# Nanobody mutations against bacterial thioredoxin TrxA

The target is bacterial thioredoxin TrxA: MVDYWAEWCGPCKMIAPVLDEVARDYQGKLKVCKLNIDENQDTPPKYGVRGIPTLMLFKDGNVEATKVGALSKSQLAAFLDANI

The starting nanobody, numbered sequentially: QVQLVESGGGLVQAGDSLRVSCAGSGFIFSRRLLGWFRQAPGKEREFVASISSGGSPDYADSVRGRFTISRDNAESMMYLQMNSLKPEDTAVYYCAAAEDEPGVVPLMSAYDYWGQGTQVTVSS

Here is the predicted structure of the unmutated complex.
Amino acid sequence: MVDYWAEWCGPCKMIAPVLDEVARDYQGKLKVCKLNIDENQDTPPKYGVRGIPTLMLFKDGNVEATKVGALSKSQLAAFLDANI
Amino acid sequence: QVQLVESGGGLVQAGDSLRVSCAGSGFIFSRRLLGWFRQAPGKEREFVASISSGGSPDYADSVRGRFTISRDNAESMMYLQMNSLKPEDTAVYYCAAAEDEPGVVPLMSAYDYWGQGTQVTVSS
């Protein structure tokens, strides 16, 4: 799963701890990666990312699911359980 | 016929303050997320600040603590108060509008409406 984020994005910083918990809870089932959109400006347009934070689930190199906006841990867990 | 028109740009000295304004028309101003972007010569356009329909601001790290974004929905105006200006702040400043979604900060590509820009020049 890829987290699209920026240093200046308030909601992105709010979900950072939630992502750390999920990375521990889903170890072996899910790899959580971060993409800083200021350091990688070509990738967000290619995947149609128009807002941050955006969480994009990849399976076998393909986009499986996308969620836009800040989520609670329970909302993120529900999203992952529905799509893994 | 959506229009965003910037004004208030000019030439100032380092350390000075300047307020730029954006007038909006042709859309429901109070329901939009509004933003300021800037483009320096030879550089890509970059995010400066945004303000949600509910008044929540976000700032680029390079301007945090020096710039203040505000909006007046009754007058359909957005403002950027720029304090402690540096030569690095020299740019064309653009106002823009996007859909307002809770918990989402739109990227540049998500802004639907743009102004023509106003030049701000900061001398050393």

All structures and changes in binding described here are predictions, not measurements.

Round 1. The binder takes arginine in place of Tyr59, glutamate in place of Val105 and glycine in place of Leu107. Tyr59 only grazes the target's Trp8. In CDR3, Val105 packs against the target's Trp8, Cys9 and Pro11, and Leu107 against its Ile37 and Val49 through Ile52. The variant is a far poorer predicted binder and has no reliable pose. Adding charge to one hydrophobic contact while removing the other probably explains this.

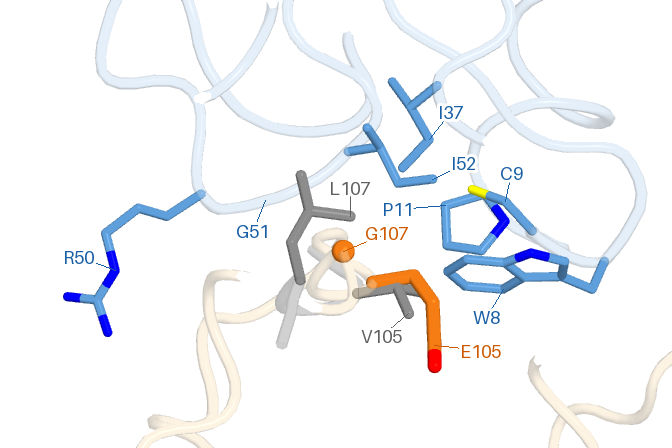
Glycine in place of Leu107 and glutamate in place of Val105 near the target's Trp8, Pro11 and Ile52, with old side chains gray, new ones orange and target residues blue. Each close-up shows one of several predicted models, with close polar atoms joined by dashes; the text follows the consensus of the predictions, so the two can differ.

Round 2. The binder gets serine in place of Tyr59, phenylalanine in place of Val105 and glutamine in place of Ala110. Besides its packing, Val105 makes a backbone hydrogen bond with the target's Ile52, while Ala110 rests on the target's Arg50. Predicted affinity is much lower, and the placement is uncertain. Phenylalanine is hydrophobic but may be too large to preserve that backbone pairing.

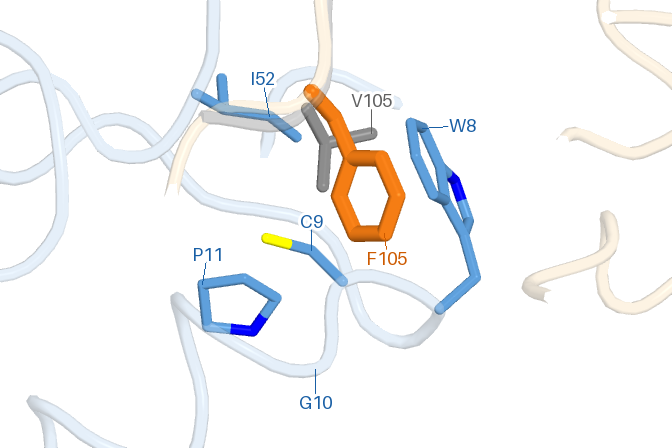
Phenylalanine in place of Val105, with the target's Trp8, Cys9, Pro11 and Ile52.

Round 3. The mutations are tryptophan in place of Tyr59, tyrosine in place of Ser109 and glutamine in place of Asp112. Ser109 hydrogen-bonds through its backbone to the target's Arg50, which Asp112 just brushes. The variant is about level by the score and is not kept. Tyr109 lies against the target's Pro45, Val49 and Arg50 and hydrogen-bonds to the Val49 backbone. Trp59 remains marginal, Gln112 makes no lasting contact, and Leu107 loses its packing on the target's Gly51. Gains and losses may cancel.

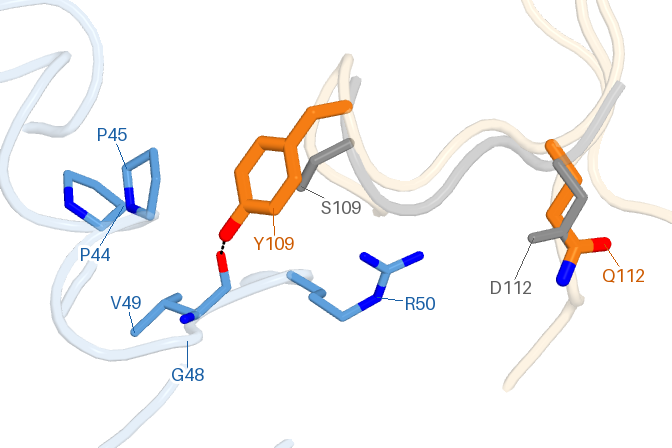
Tyrosine in place of Ser109 and glutamine in place of Asp112, with the target's Pro45, Val49 and Arg50.

Round 4. This variant has threonine in place of Tyr59, isoleucine in place of Val105 and arginine in place of Leu107, changing both hydrophobic residues that pack on the target's Ile52 region. It is inferior by the score, with no dependable pose. Arginine would bring positive charge beside the target's Arg50, a plausible cost.

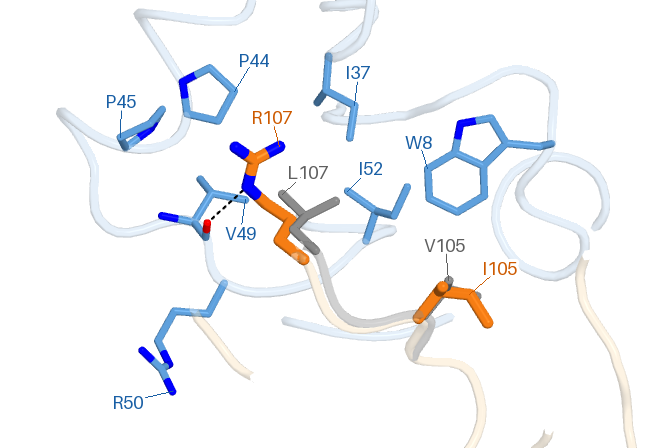
Arginine in place of Leu107 and isoleucine in place of Val105, with the target's Trp8, Ile37, Arg50 and Ile52.

Round 5. The binder carries asparagine in place of Val104, asparagine in place of Leu107 and tryptophan in place of Ser109. Val104 packs on the target's Gly51 and Val68, and the other two hold its Arg50 by backbone hydrogen bonds. These mutations are expected to hurt badly, and no clear pose emerges. Two polar amides are probably poor substitutes for aliphatic packing.

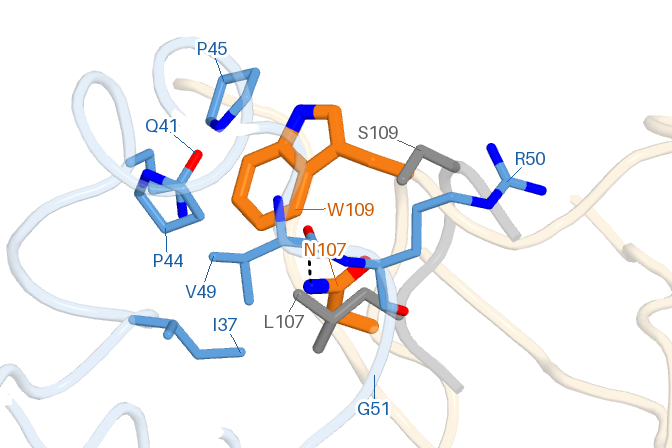
Asparagine in place of Leu107 and tryptophan in place of Ser109, with the target's Ile37, Val49 and Arg50.

Round 6. CDR3 receives isoleucine in place of Gly103, aspartate in place of Val105 and tryptophan in place of Pro106. Gly103 pairs backbone to backbone with the target's Ala70, Val105 does so with its Ile52, and Pro106 skims its Arg50 and Gly51. The result is far inferior by the score and cannot be placed reliably. Burying aspartate and crowding the loop could both contribute.

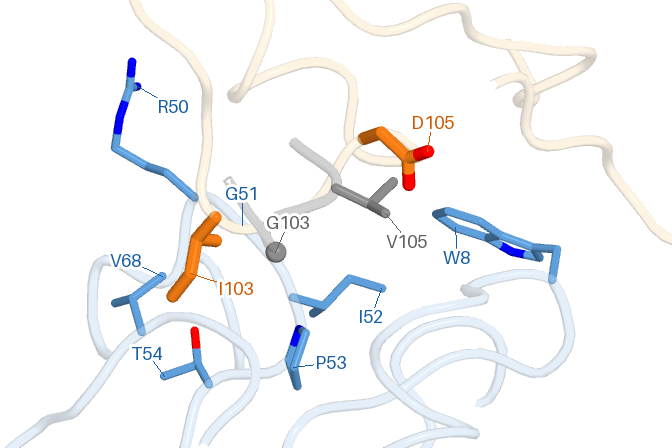
Isoleucine in place of Gly103 and aspartate in place of Val105, overlaid on the earlier pose with the target's Trp8, Ile52 and Val68.

Round 7. The mutations are methionine in place of Gly103, methionine in place of Ser109 and tryptophan in place of Ala110. These small residues contact the target's Ala70 (Gly103) and Arg50 (the other two). Predicted affinity falls sharply and the pose becomes uncertain, although Val105 and Leu107 remain. Bulk at 103 or 110 may hold the loop away from the target.

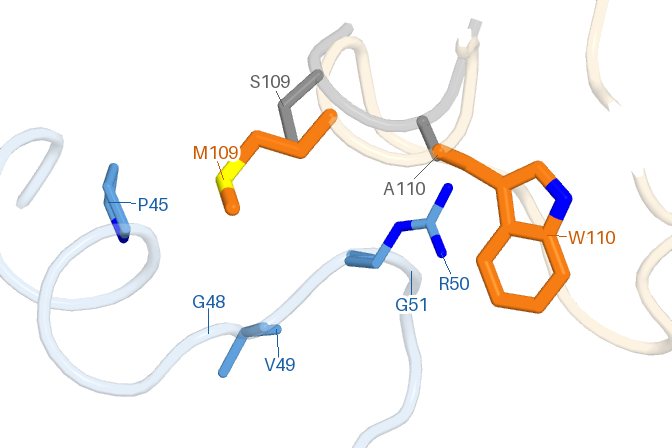
Methionine in place of Ser109 and tryptophan in place of Ala110, with the target's Val49, Arg50 and Gly51.

Round 8. The binder has alanine in place of Tyr59, glutamine in place of Val105 and asparagine in place of Ala110. The first two old residues touch the target's Trp8, and the third its Arg50. This is a much poorer predicted binder, without a settled pose. Glutamine's polar tip likely suits the surface of the target's Trp8 and Pro11 poorly.

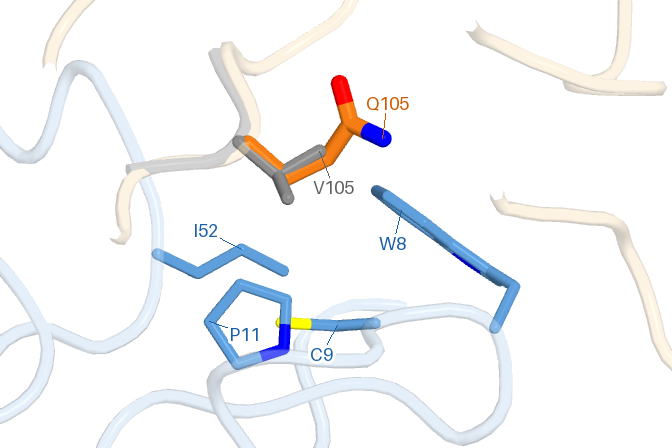
Glutamine in place of Val105, with the target's Trp8, Cys9, Pro11 and Ile52.

Round 9. CDR3 takes tryptophan in place of Leu107, valine in place of Ser109 and valine in place of Ala110, all positions that contact the target's Arg50. The set is expected to hurt greatly, and yields no trustworthy pose. All three new residues are hydrophobic, which suggests that shape matters here too.

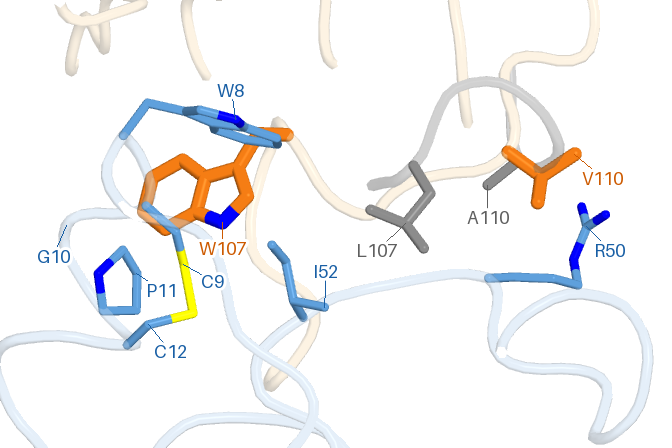
Tryptophan in place of Leu107 and valine in place of Ala110, overlaid on the earlier pose with the target's Trp8, Arg50 and Ile52.

Round 10. The mutations are alanine in place of Tyr59, isoleucine in place of Glu101 and proline in place of Ser109. Tyr59 grazes the target's Trp8, Glu101 has no stable contact, and Ser109 bonds to the target's Arg50. Predicted affinity is higher, and this becomes the working design. Pro109 keeps the backbone hydrogen bond, Ala59 and Ile101 still contribute little or no contact, and framework Asp61 now packs on the target's Glu7. The contacts do not explain the gain well, though proline might stiffen the loop in a useful shape.

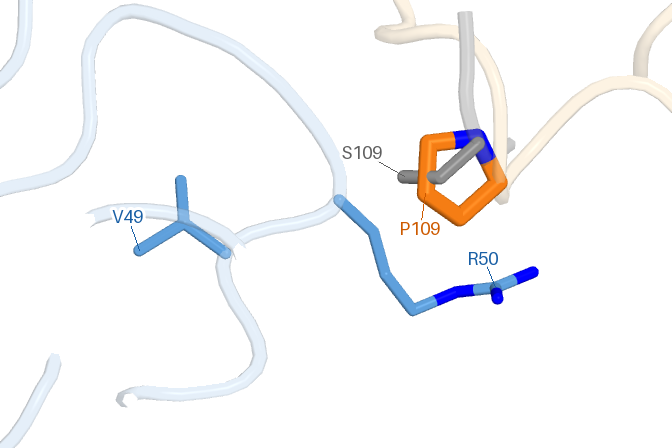
Proline in place of Ser109, with the target's Val49 and Arg50.

Round 11. The working design gets histidine in place of Asp58, tryptophan in place of Val104 and tyrosine in place of Leu107. Asp58, in CDR2, hydrogen-bonds to the backbone of the target's Gly10, while the other two flank its Gly51. By the score the variant is far inferior, and its placement is unresolved. Two large rings may overcrowd the CDR3 contact.

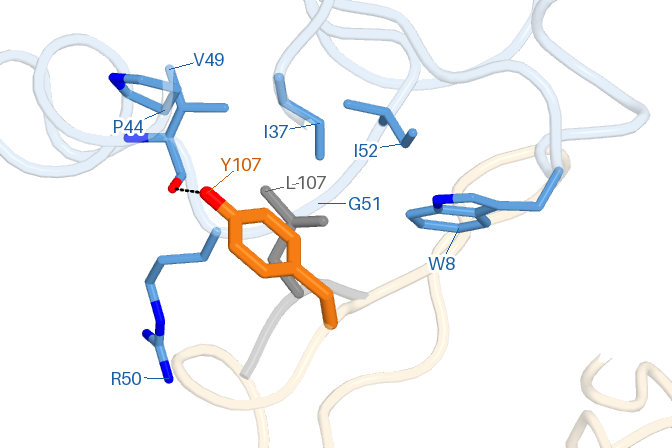
Tyrosine in place of Leu107, with the target's Ile37, Val49, Arg50 and Ile52.

Round 12. The binder takes lysine in place of Gly103, isoleucine in place of Val105 and lysine in place of Leu107. The old residues pair with the backbone of the target's Ala70, Ile52 and Arg50, respectively. Predicted affinity is far lower, with no credible pose. Long, charged lysines probably fit these close contacts badly.

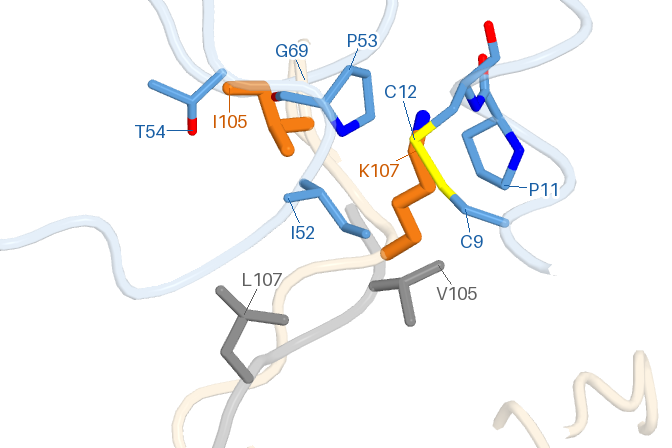
Isoleucine in place of Val105 and lysine in place of Leu107, overlaid on the earlier pose with the target's Pro11, Ile52 and Pro53.

Round 13. This variant has isoleucine in place of Val105, glycine in place of Leu107 and threonine in place of Pro109, residues that together span the target from Trp8 to Arg50. It is a far poorer predicted binder and lacks a firm pose. Losing leucine's packing is a likely cause, so the mild change to isoleucine cannot be judged separately.

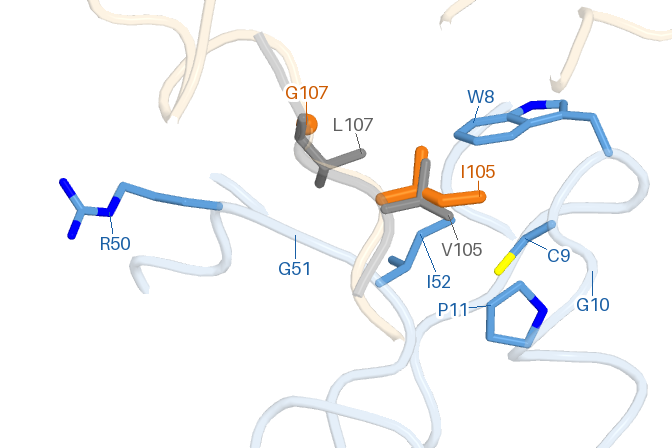
Isoleucine in place of Val105 and glycine in place of Leu107, with the target's Trp8, Pro11, Arg50 and Ile52.

Round 14. CDR3 carries phenylalanine in place of Val104, glutamate in place of Pro106 and valine in place of Leu107. All three old residues touch the target's Gly51, Pro106 only lightly. The combination is expected to hurt severely, and leaves the pose in doubt. Valine may be too short to reach the target's Ile37, and removing proline may loosen the loop.

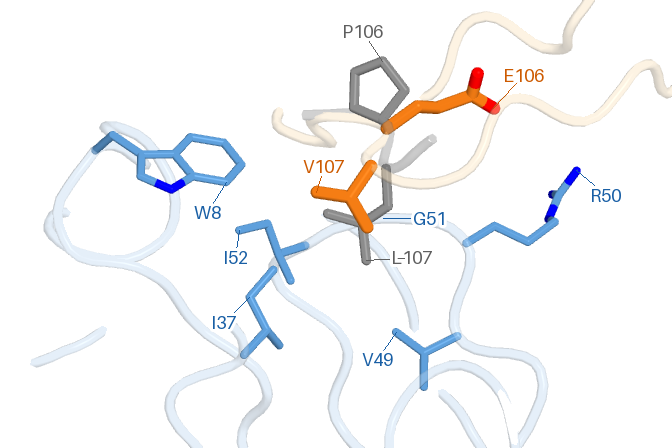
Valine in place of Leu107 and glutamate in place of Pro106, with the target's Ile37, Arg50 and Gly51.

Round 15. The mutations are leucine in place of Gly103, glutamate in place of Pro106 and glutamate in place of Pro109. Gly103 bonds to the target's Ala70, and both prolines lie by its Arg50. The variant is much inferior by the score, with no reliable placement. Any attraction to that arginine seems outweighed, perhaps by bulk at 103 or lost loop rigidity.

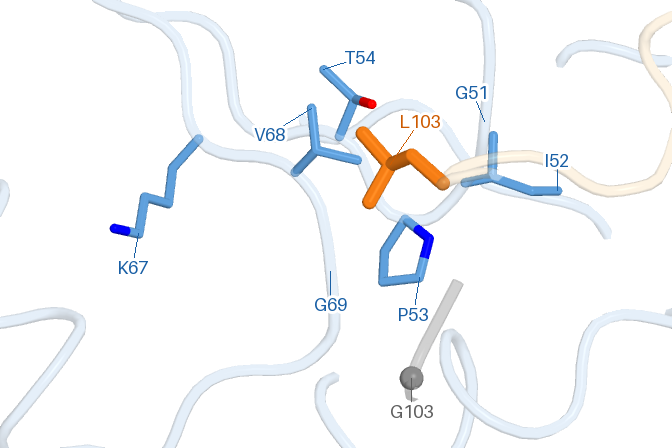
Leucine in place of Gly103, overlaid on the earlier pose with the target's Ile52, Val68 and Gly69.

Round 16. The binder receives alanine in place of Leu33, tyrosine in place of Asp58 and serine in place of Gly103. Leu33, in CDR1, makes no lasting contact, while Asp58 and Gly103 hydrogen-bond to the backbone of the target's Gly10 and Ala70. This is a far better predicted binder and becomes the working design. Tyr58 trades the hydrogen bond for packing on the target's Trp8 and Pro11, and Ser103 both bonds to and packs on its Ala70. Ala33 stays off the interface, and the binder's Asp61 and Leu107 stop packing on the target's Glu7 and Val49, respectively. Covering two rings with an aromatic side chain plausibly helps, although no mutation is isolated.

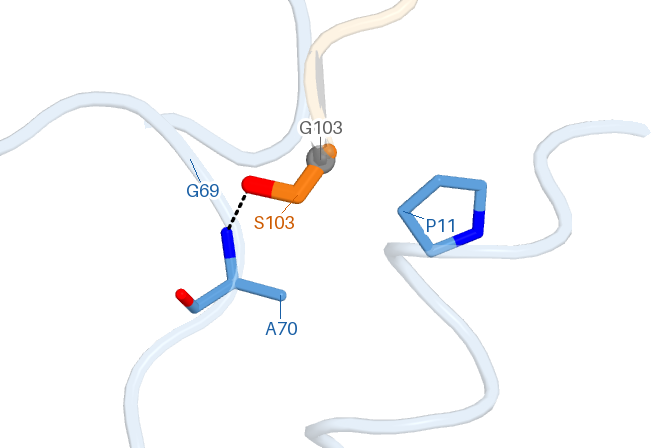
Serine in place of Gly103, with the target's Pro11, Gly69 and Ala70.

Round 17. The working design takes threonine in place of Ser103, leucine in place of Val104 and tryptophan in place of Leu107. The old residues cover the target's Ala70, Val68 and Ile37, respectively. Predicted affinity drops steeply, and no convincing pose remains. Each side chain grows, probably beyond the available room.

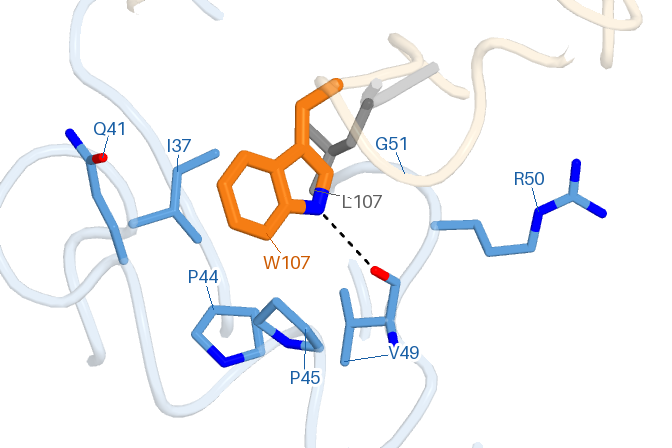
Tryptophan in place of Leu107, with the target's Ile37, Val49, Arg50 and Gly51.

Round 18. The binder has glycine in place of Tyr58, alanine in place of Ser103 and glycine in place of Ala110. Tyr58 packs on the target's Trp8 and Pro11, Ser103 on its Ala70 and Ala110 on its Arg50. The mutations are expected to hurt greatly. Ala103 still packs on and pairs with the target's Ala70, but the glycines hardly reach its Trp8 and Arg50. Lost packing at 58 and 110 is the likeliest reason, and relief of two like-charge contacts in the framework does not compensate.

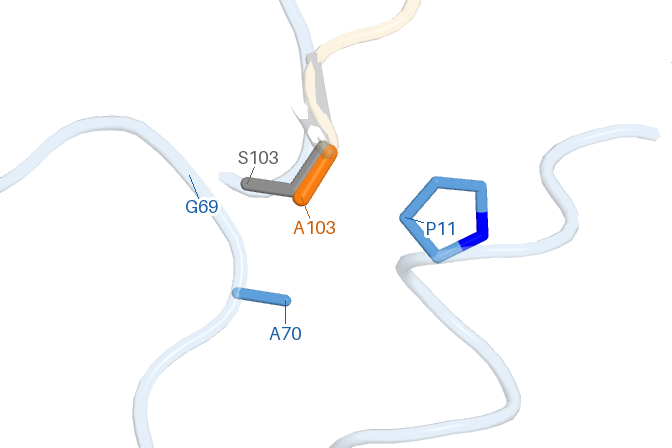
Alanine in place of Ser103, with the target's Pro11, Gly69 and Ala70.

Round 19. The mutations are glutamine in place of Tyr58, glycine in place of Ala59 and glutamate in place of Pro106. Tyr58 covers the target's Trp8 and Pro11, Ala59 brushes its Trp8, and Pro106 skims its Arg50 and Gly51. The variant is a much poorer predicted binder, with an uncertain pose. Losing either the aromatic ring or the proline could account for this.

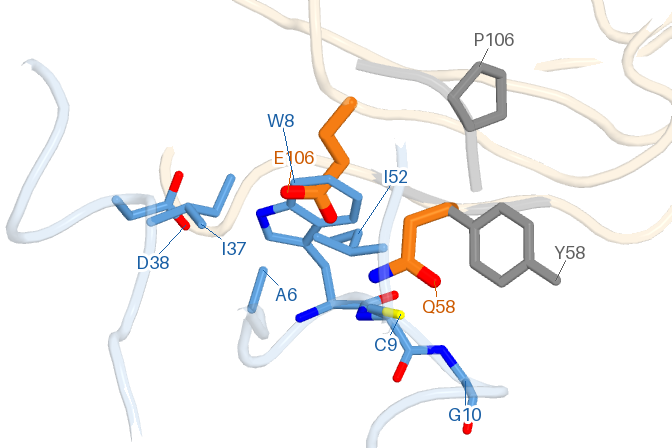
Glutamine in place of Tyr58 and glutamate in place of Pro106, overlaid on the earlier pose with the target's Trp8, Gly10 and Ile37.

The best design comes from round 16 and carries Ala33, Tyr58, Ala59, Ile101, Ser103 and Pro109. It is a far better predicted binder than the start, with a confidently modelled interface: QVQLVESGGGLVQAGDSLRVSCAGSGFIFSRRALGWFRQAPGKEREFVASISSGGSPYAADSVRGRFTISRDNAESMMYLQMNSLKPEDTAVYYCAAAEDIPSVVPLMPAYDYWGQGTQVTVSS

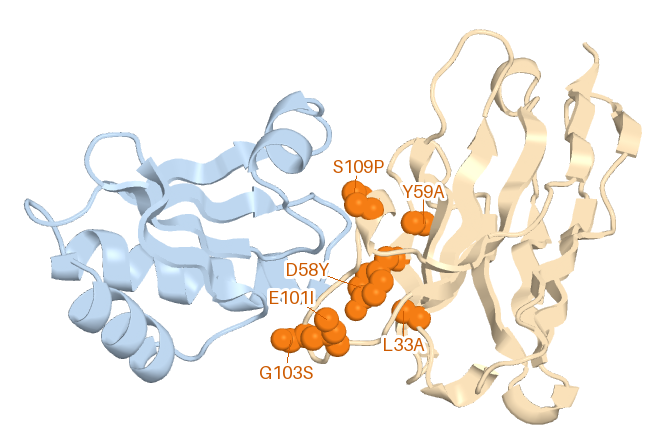
The final complex, with the target pale blue, the binder pale orange and the side chains that differ from the start as orange spheres.

The predictions favor a CDR3 that pairs with the backbone of the target's Ala70, Ile52 and Arg50 through binder positions 103, 105 and 107. Modest aliphatic side chains carry the packing: Val104 on the target's Gly51 and Val68, Val105 on its Trp8, Cys9 and Pro11, and Leu107 on its Ile37 and Arg50 through Ile52. They also favor small residues at 103 and 110 (serine and alanine), prolines at 106 and 109, and tyrosine at 58, which joins framework Phe47 on the target's Trp8.

They disfavor charge, polar side chains or extra bulk at 104, 105 and 107, large residues at 103 and 110, and glycine where a side chain does the packing. Positions 59 and 109 tolerate more variety. The binder's Asp61 and Arg64 still sit near like charges, the target's Asp38 and Lys13, and neither is ever mutated. Because mutations always come in threes, each single-position preference is an inference.